Student: A tyrosine sits on a helix of the target, among hydrophobic side chains with acidic residues nearby. The target is a response regulator receiver protein from Nitrososphaerota, and the binder is a helical minibinder of 65 residues.

The target sequence is MYNIPTAIVVDDDAETVSVFCEYLKILDVKVEGFGYNGKEAKELYVKFRPDIVFLDLVMPDYDGFYALEKIMQADPEANVVILTASHLDWYDQKRLEKMRPSKVILKPFDVDVVAELVDEHRKPLQRIRG

The starting binder is SPEEEERRKRQEMMRFLRSLMRHAERHMERARASGGPDAPARLAHAQELYAKAESMLGEAEALEQ

Here is the predicted structure of the unmutated complex.
Amino acid sequence: MYNIPTAIVVDDDAETVSVFCEYLKILDVKVEGFGYNGKEAKELYVKFRPDIVFLDLVMPDYDGFYALEKIMQADPEANVVILTASHLDWYDQKRLEKMRPSKVILKPFDVDVVAELVDEHRKPLQRIRG
Amino acid sequence: SPEEEERRKRQEMMRFLRSLMRHAERHMERARASGGPDAPARLAHAQELYAKAESMLGEAEALEQ
Repeated sequence: MYNIPTAIVVDDDAETVSVFCEYLKILDVKVEGFGYNGKEAKELYVKFRPDIVFLDLVMPDYDGFYALEKIMQADPEANVVILTASHLDWYDQKRLEKMRPSKVILKPFDVDVVAELVDEHRKPLQRIRG
Repeated sequence: SPEEEERRKRQEMMRFLRSLMRHAERHMERARASGGPDAPARLAHAQELYAKAESMLGEAEALEQ
């Protein structure tokens, strides 16, 4: 069984959102929405319940920590992939680790990392042996 | 400094855009080779991404000097 993954993309940089959404379309991902802050990220998640959330941490007002917290409160099984700069200070790194996103990808990244993540989501369920 | 941070962010974006261009090229090649009914649309999407990334990269390069 092969499904088309759904996603939302949230980053305060509109050019980043635009190119990332176009890239996901090439990967056969259905982009259900995009936003520019953490409040929009939470609202989009509740509305669409996407398979994957691509979320930047650093955004004005409602940041990615806010978004991650609210999304995980709404759905502890949410698949949130954090995209962030490598310059997080110690406090923010510890804070992020405690919130347990599905994955943290450091900018700049090779887009093949995203393709691999999407591919993992497409694979059919495998039989589990004890 | 603020100027150094802005330059660092620009260089990070440039590396990201170059990665996107390489990936778009691979998808164009795959679309041309496949020949299925959706190949023209996949090719067009990859070409559009490449063009957008190339334009953004050119703007970033101009600011870098």

Tutor: Every structure and outcome we discuss is computed rather than measured. Each design makes one change to the working design, meaning the best binder so far.

Student: In the binder's first helix, M13 only grazes target D13 and T16. Does M13→F undermine what the starting design does well?

Tutor: No, it is predicted to build on it, and F13 joins the working design. The ring packs against target E15, T16 and V19, probably covering that helix better than a flexible methionine. Binder E48 also no longer lies near the like charge of target E22.

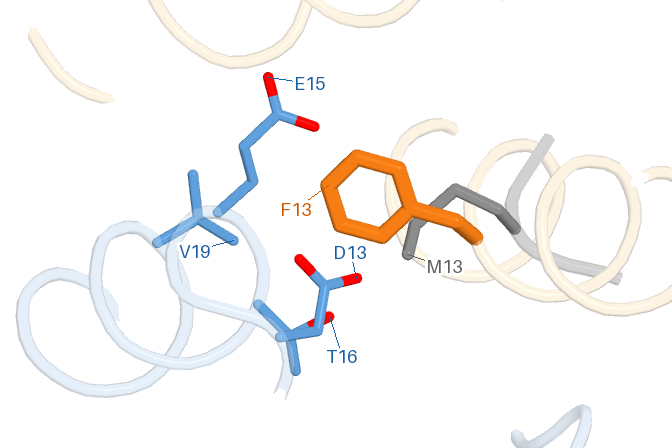
M13→F is shown with the old side chain in gray, the new one in orange, and target D13, E15, T16 and V19 in blue. In every panel, a dashed line is a polar contact in that particular model; only those that persist from model to model count as bonds in the text.

Student: In the second helix, binder K52 hydrogen-bonds to target S18 and rests on V19. Does K52→V make a weaker binder?

Tutor: Yes, a weaker one in the prediction, so K52 stays. Valine hardly reaches target V19 and cannot make the hydrogen bond. Lysine's length and polar tip both seem useful.

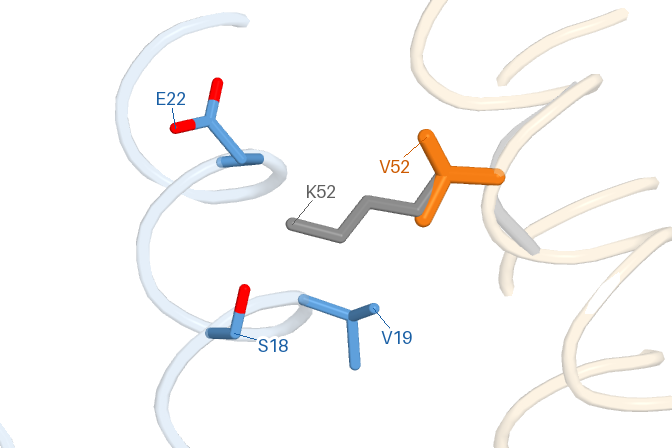
K52→V is shown beside target S18, V19 and E22.

Student: Binder L20, in the first helix, lies against target V19, Y23 and V111. Is L20→N stronger than the working design?

Tutor: No, it is predicted to be far weaker. No reliable pose emerges, so its contacts are uncertain. A polar amide is probably a poor match for this hydrophobic patch.

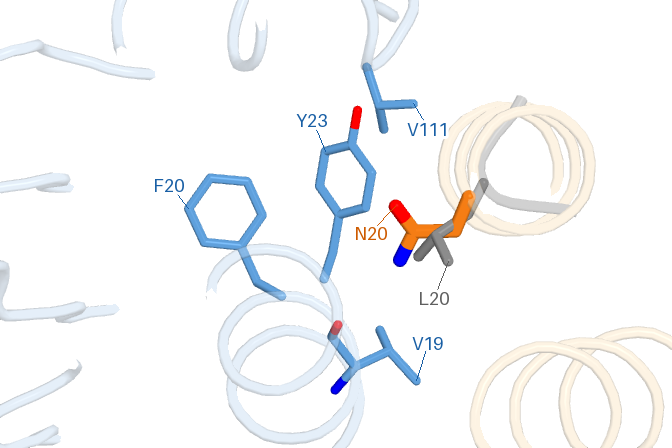
L20→N is laid onto the earlier design's pose, with target V19, F20, Y23 and V111.

Student: Next door, binder S19 touches target D110 and V111 and hydrogen-bonds to the V111 backbone. Does S19→F undermine the working design?

Tutor: Yes, predicted binding falls. Phenylalanine packs against target F109, D110 and V111, but the backbone bond goes, as does the packing of binder H23 against target D112. The added bulk apparently cannot replace a well-placed hydroxyl.

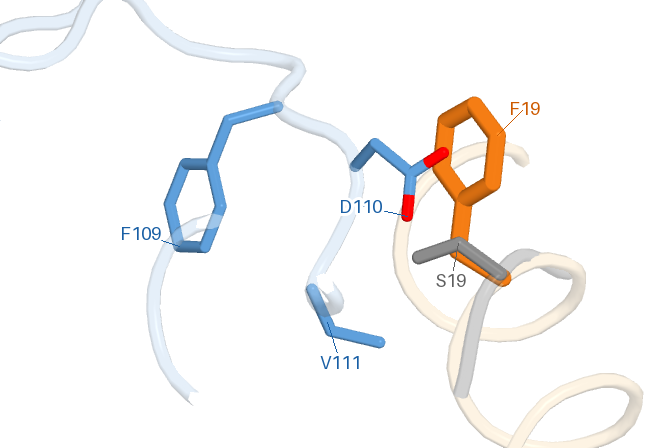
S19→F appears with target F109, D110 and V111.

Student: Binder L49, on the second helix, leans on target Y23 and I26. I wonder whether L49→M weakens binding.

Tutor: Yes, it is predicted to. The binder cannot be placed with confidence, so contacts offer no explanation. Perhaps flexible methionine holds the helix less firmly.

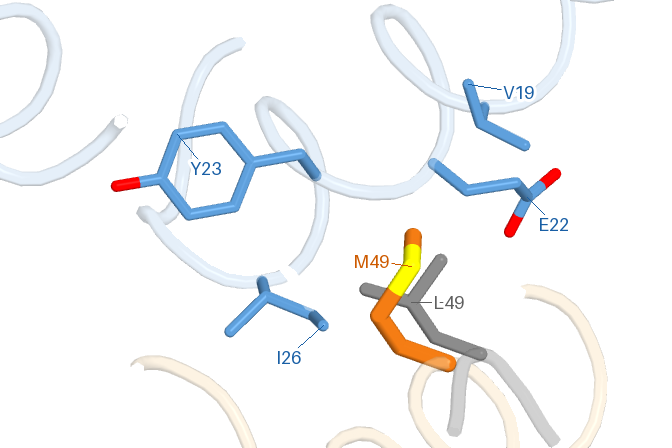
L49→M is shown near target V19, E22, Y23 and I26.

Student: Is L49→T, at that same contact with target Y23 and I26, stronger than the working design?

Tutor: No, it is computed to be weaker, again without a trustworthy pose. Threonine is shorter and more polar, and may not supply leucine's packing. L49 stays.

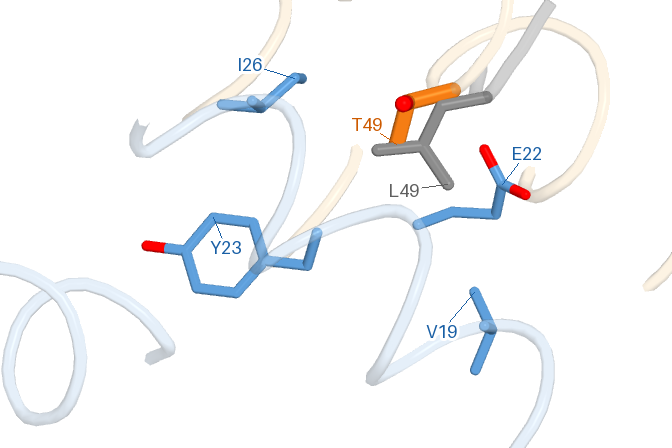
L49→T is shown near target V19, E22, Y23 and I26.

Student: Binder F16, in the first helix, nestles among target V19, F20, F109 and V111. Does F16→Y undermine that fit?

Tutor: Yes, the prediction is worse. Tyrosine touches the same residues, so the contacts alone do not explain it. Its hydroxyl may be costly to bury among nonpolar side chains.

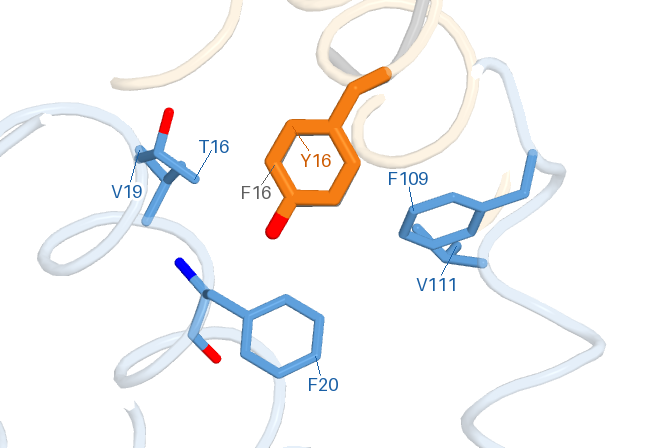
F16→Y appears among target T16, V19, F20, F109 and V111.

Student: Beside it, binder R15 rests on P108 in a target loop. Can you tell me whether R15→H makes a weaker binder?

Tutor: Not weaker; it is predicted to be far stronger, and H15 is carried forward. Histidine packs against both P108 and F109 of the target, while binder L49 gains target V19. A compact ring probably suits this loop better than a long, charged chain.

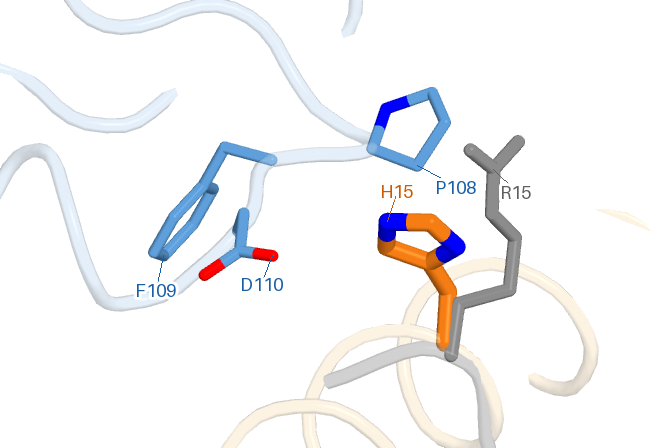
R15→H is shown with target P108, F109 and D110.

Student: Early in the first helix, binder R8 touches and hydrogen-bonds to target H87. Is R8→F stronger?

Tutor: No, predicted binding is about equal, so R8 stays. Phenylalanine finds no lasting contact, which suggests that the link to target H87 contributes little.

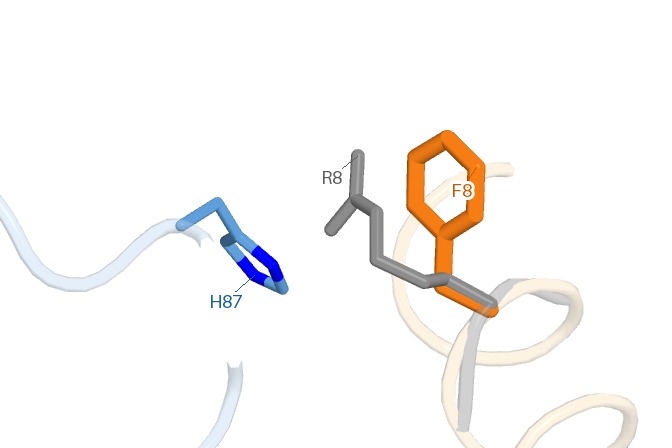
R8→F is shown with target H87.

Student: Binder L49 now touches target V19, E22, Y23 and I26. Does L49→I undermine the working design?

Tutor: Yes, severely, according to the prediction. Isoleucine keeps only target E22 and I26. Binder L17 picks up target V19, but binder L20 loses it, and binder H23 stops packing against target D112. Branching nearer the backbone seems to spoil the fit despite similar hydrophobicity.

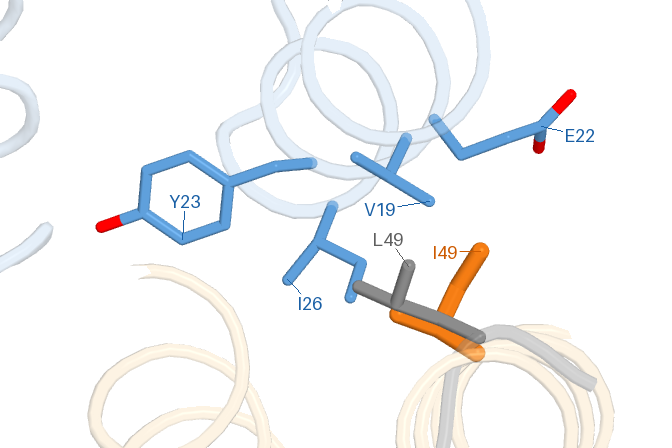
L49→I appears beside target V19, E22, Y23 and I26.

Student: Binder F16 still sits among target V19, F20, F109 and V111. With H15 now in the binder, does F16→Y weaken binding?

Tutor: Yes, it is modelled as far weaker. The ring keeps the same neighbours, though binder L49 loses target V19. The hydroxyl again looks like the burden, since tyrosine fares poorly in both backgrounds.

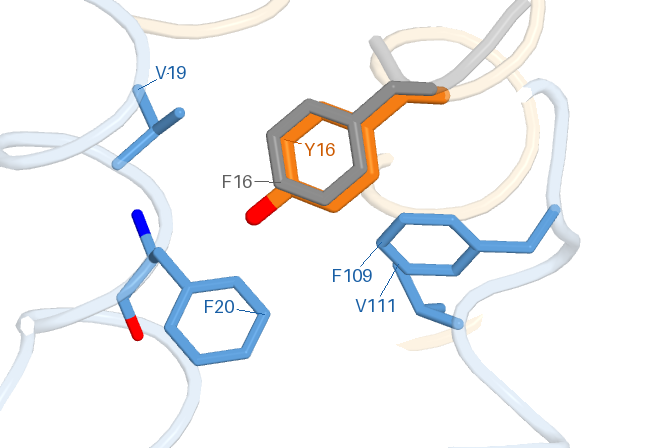
F16→Y is shown with target V19, F20, F109 and V111.

Student: Binder L20 packs against target V19, Y23 and V111. Is L20→F stronger than the working design?

Tutor: No, it is expected to be far weaker. The ring keeps those contacts and adds target F20, but binder L49 and K52 both lose target V19 as binder L17 gains it. The larger side chain may push the second helix out of place.

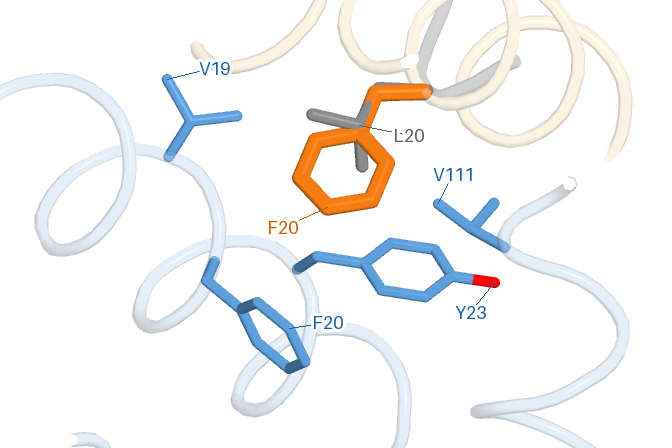
L20→F appears among target V19, F20, Y23 and V111.

Student: Does L49→Y undermine what the binder's leucine achieves against target V19, E22, Y23 and I26?

Tutor: Yes, the predicted loss is large. Tyrosine holds only target I26. Binder L17 gains target V19, but binder K52 loses it, and binder H23 no longer packs against target D112. The ring is probably too big for the space leucine fills.

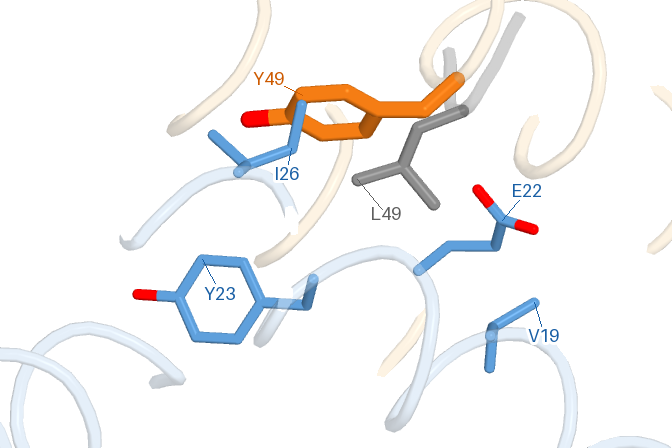
L49→Y is shown beside target V19, E22, Y23 and I26.

Student: Binder H23, in the first helix, hydrogen-bonds to target Y23, D110 and D112, and packs against target Y23, V111 and D112. Would H23→L make a weaker binder?

Tutor: Yes, far weaker in the prediction. Leucine still touches target Y23 and V111 but makes no hydrogen bonds. Binder F13 and L17 gain contact with target V19, while binder L49 loses target V19 and Y23. This spot seems to need a polar group.

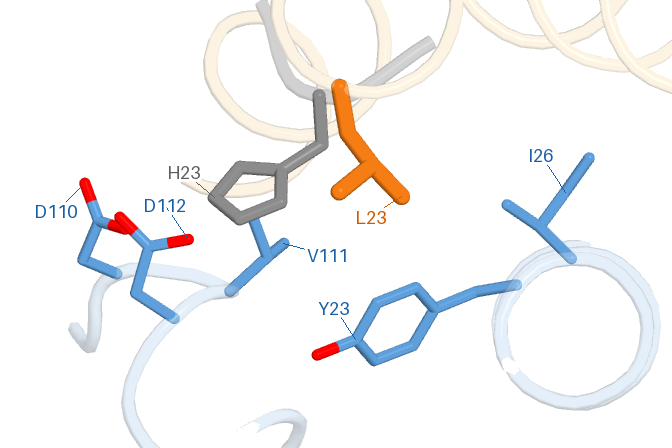
H23→L appears with target Y23, I26, D110, V111 and D112.

Student: Take that same binder histidine, bonded to target Y23, D110 and D112. Is H23→S stronger than the working design?

Tutor: Yes, it is predicted to be stronger, and S23 is kept. Serine touches and hydrogen-bonds to target Y23 alone. Set beside leucine, this suggests that the bond to the tyrosine matters more than those to the aspartates, and that a small side chain supplies it comfortably.

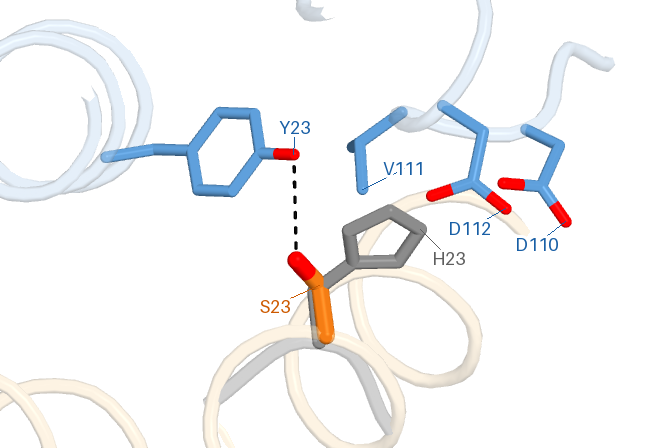
H23→S appears with target Y23, D110, V111 and D112.

Student: Binder E12, in the first helix, now rests against target K107. Does E12→D undermine the working design?

Tutor: No, it keeps pace in the prediction, and E12 stays. Aspartate also touches target K107 and carries the same charge, so length seems to matter little here.

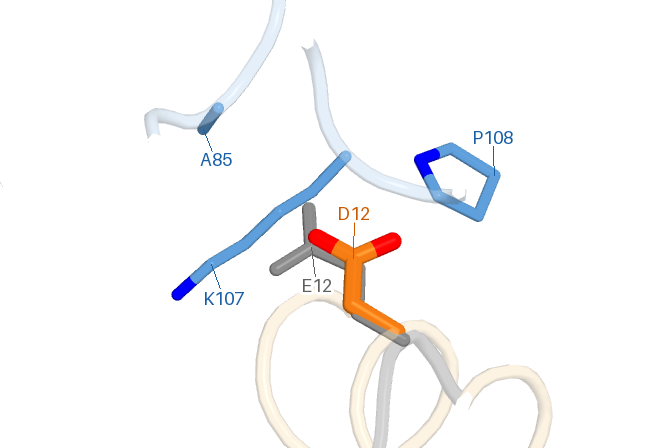
E12→D is shown near target A85, K107 and P108.

Student: Binder E54, on the second helix, has no lasting contact with the target. I wonder whether E54→K weakens binding.

Tutor: Not weaker, just equivalent as computed, so it is not adopted. Lysine finds no steady partner either, which is probably why reversing the charge is tolerated. Binder K9 gains a salt bridge to target D12, without evident benefit.

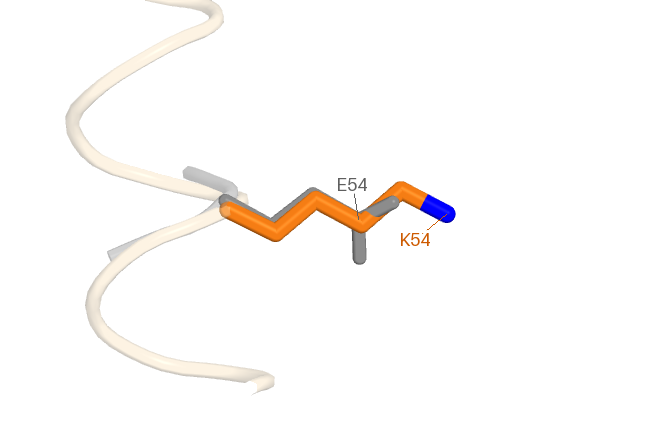
E54→K is shown with no target residue close enough to draw.

Student: Back on the first helix, binder L20 still lies against target V19, Y23 and V111. Is L20→E a stronger binder than the working design?

Tutor: No, it is predicted to be far weaker, so L20 stays. The binder settles into a different pose, where the glutamate forms a salt bridge with target K107. Burying a charge in the hydrophobic patch is probably too costly, and the new pairing does not appear to make up for the lost packing.

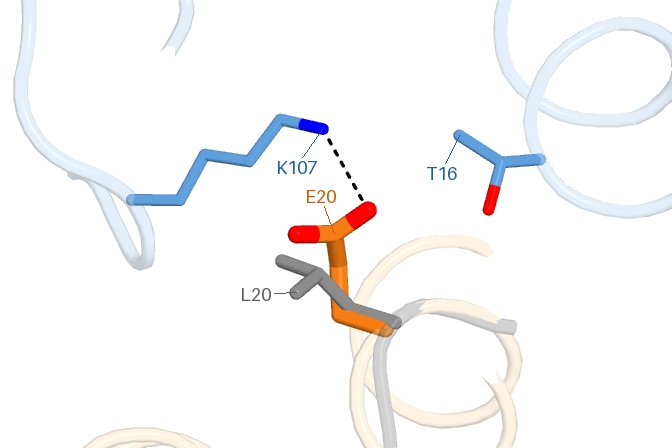
L20→E is shown with the old binder laid onto the new pose, beside target T16 and K107.

Student: In the working design, binder K9 on the first helix has no stable target contact. Does K9→R undermine that design?

Tutor: No, it is predicted to keep pace, and K9 stays. Arginine forms a salt bridge with target D12, but such a pair may gain little when it competes with water.

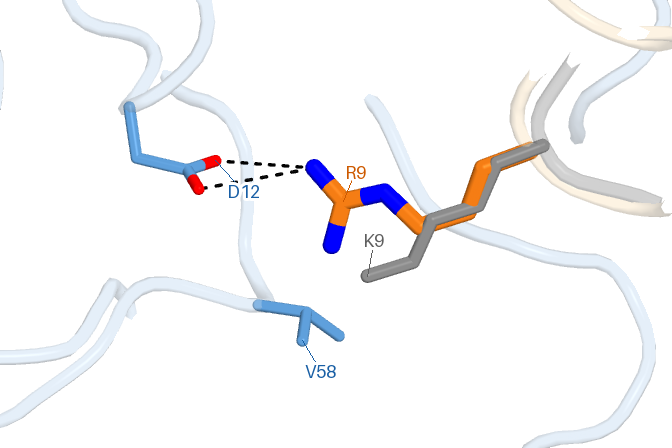
K9→R is shown with target D12 and V58.

Student: Which design comes out best overall?

Tutor: The one carrying M13→F/R15→H/H23→S. It is predicted to bind far better than the starting design, and its interface is modelled with confidence.

Its sequence is SPEEEERRKRQEFMHFLRSLMRSAERHMERARASGGPDAPARLAHAQELYAKAESMLGEAEALEQ

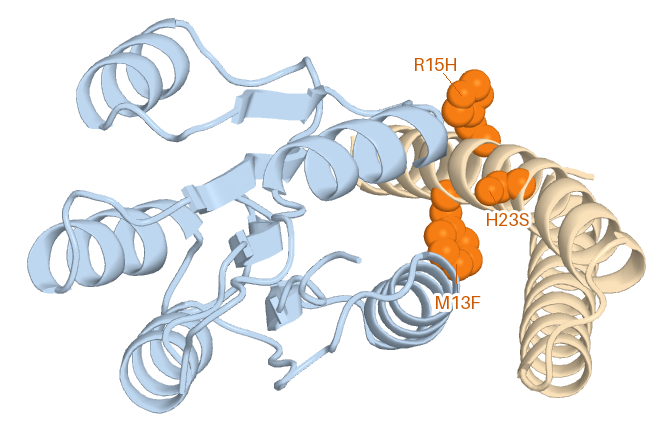
The whole final complex is shown with the target in pale blue, the binder in pale orange, and the side chains of M13→F/R15→H/H23→S as orange spheres.

Student: So what does this target want from a binder?

Tutor: The predictions favor closely fitted nonpolar side chains over the patch formed by target V19, F20, Y23, I26, F109 and V111. Binder F16, L20 and L49 carry this core, and shape appears to count as much as hydrophobicity. Position 16 does better with phenylalanine than with tyrosine. Position 20 prefers leucine to a polar, charged or larger side chain, and position 49 prefers it to methionine, threonine, isoleucine or tyrosine. Beside the core, rings are favored at two binder positions, with F13 against target E15 and T16, and H15 against target P108 and F109.

Around these, the predictions favor a few well-placed hydrogen bonds. Small serines suit binder positions 19 and 23, where they bond to the backbone of target V111 and to target Y23, while the long binder K52 reaches target S18. Binder R22, R26 and R42 form salt bridges with target D110, D112 and D28 respectively, though no change tests their worth. The changes at binder positions 8, 9, 12 and 54 make little predicted difference.

What to avoid, by these predictions, is adding polarity, charge or bulk to the core, and trading the hydrogen bonds of binder positions 19, 23 and 52 for purely nonpolar side chains.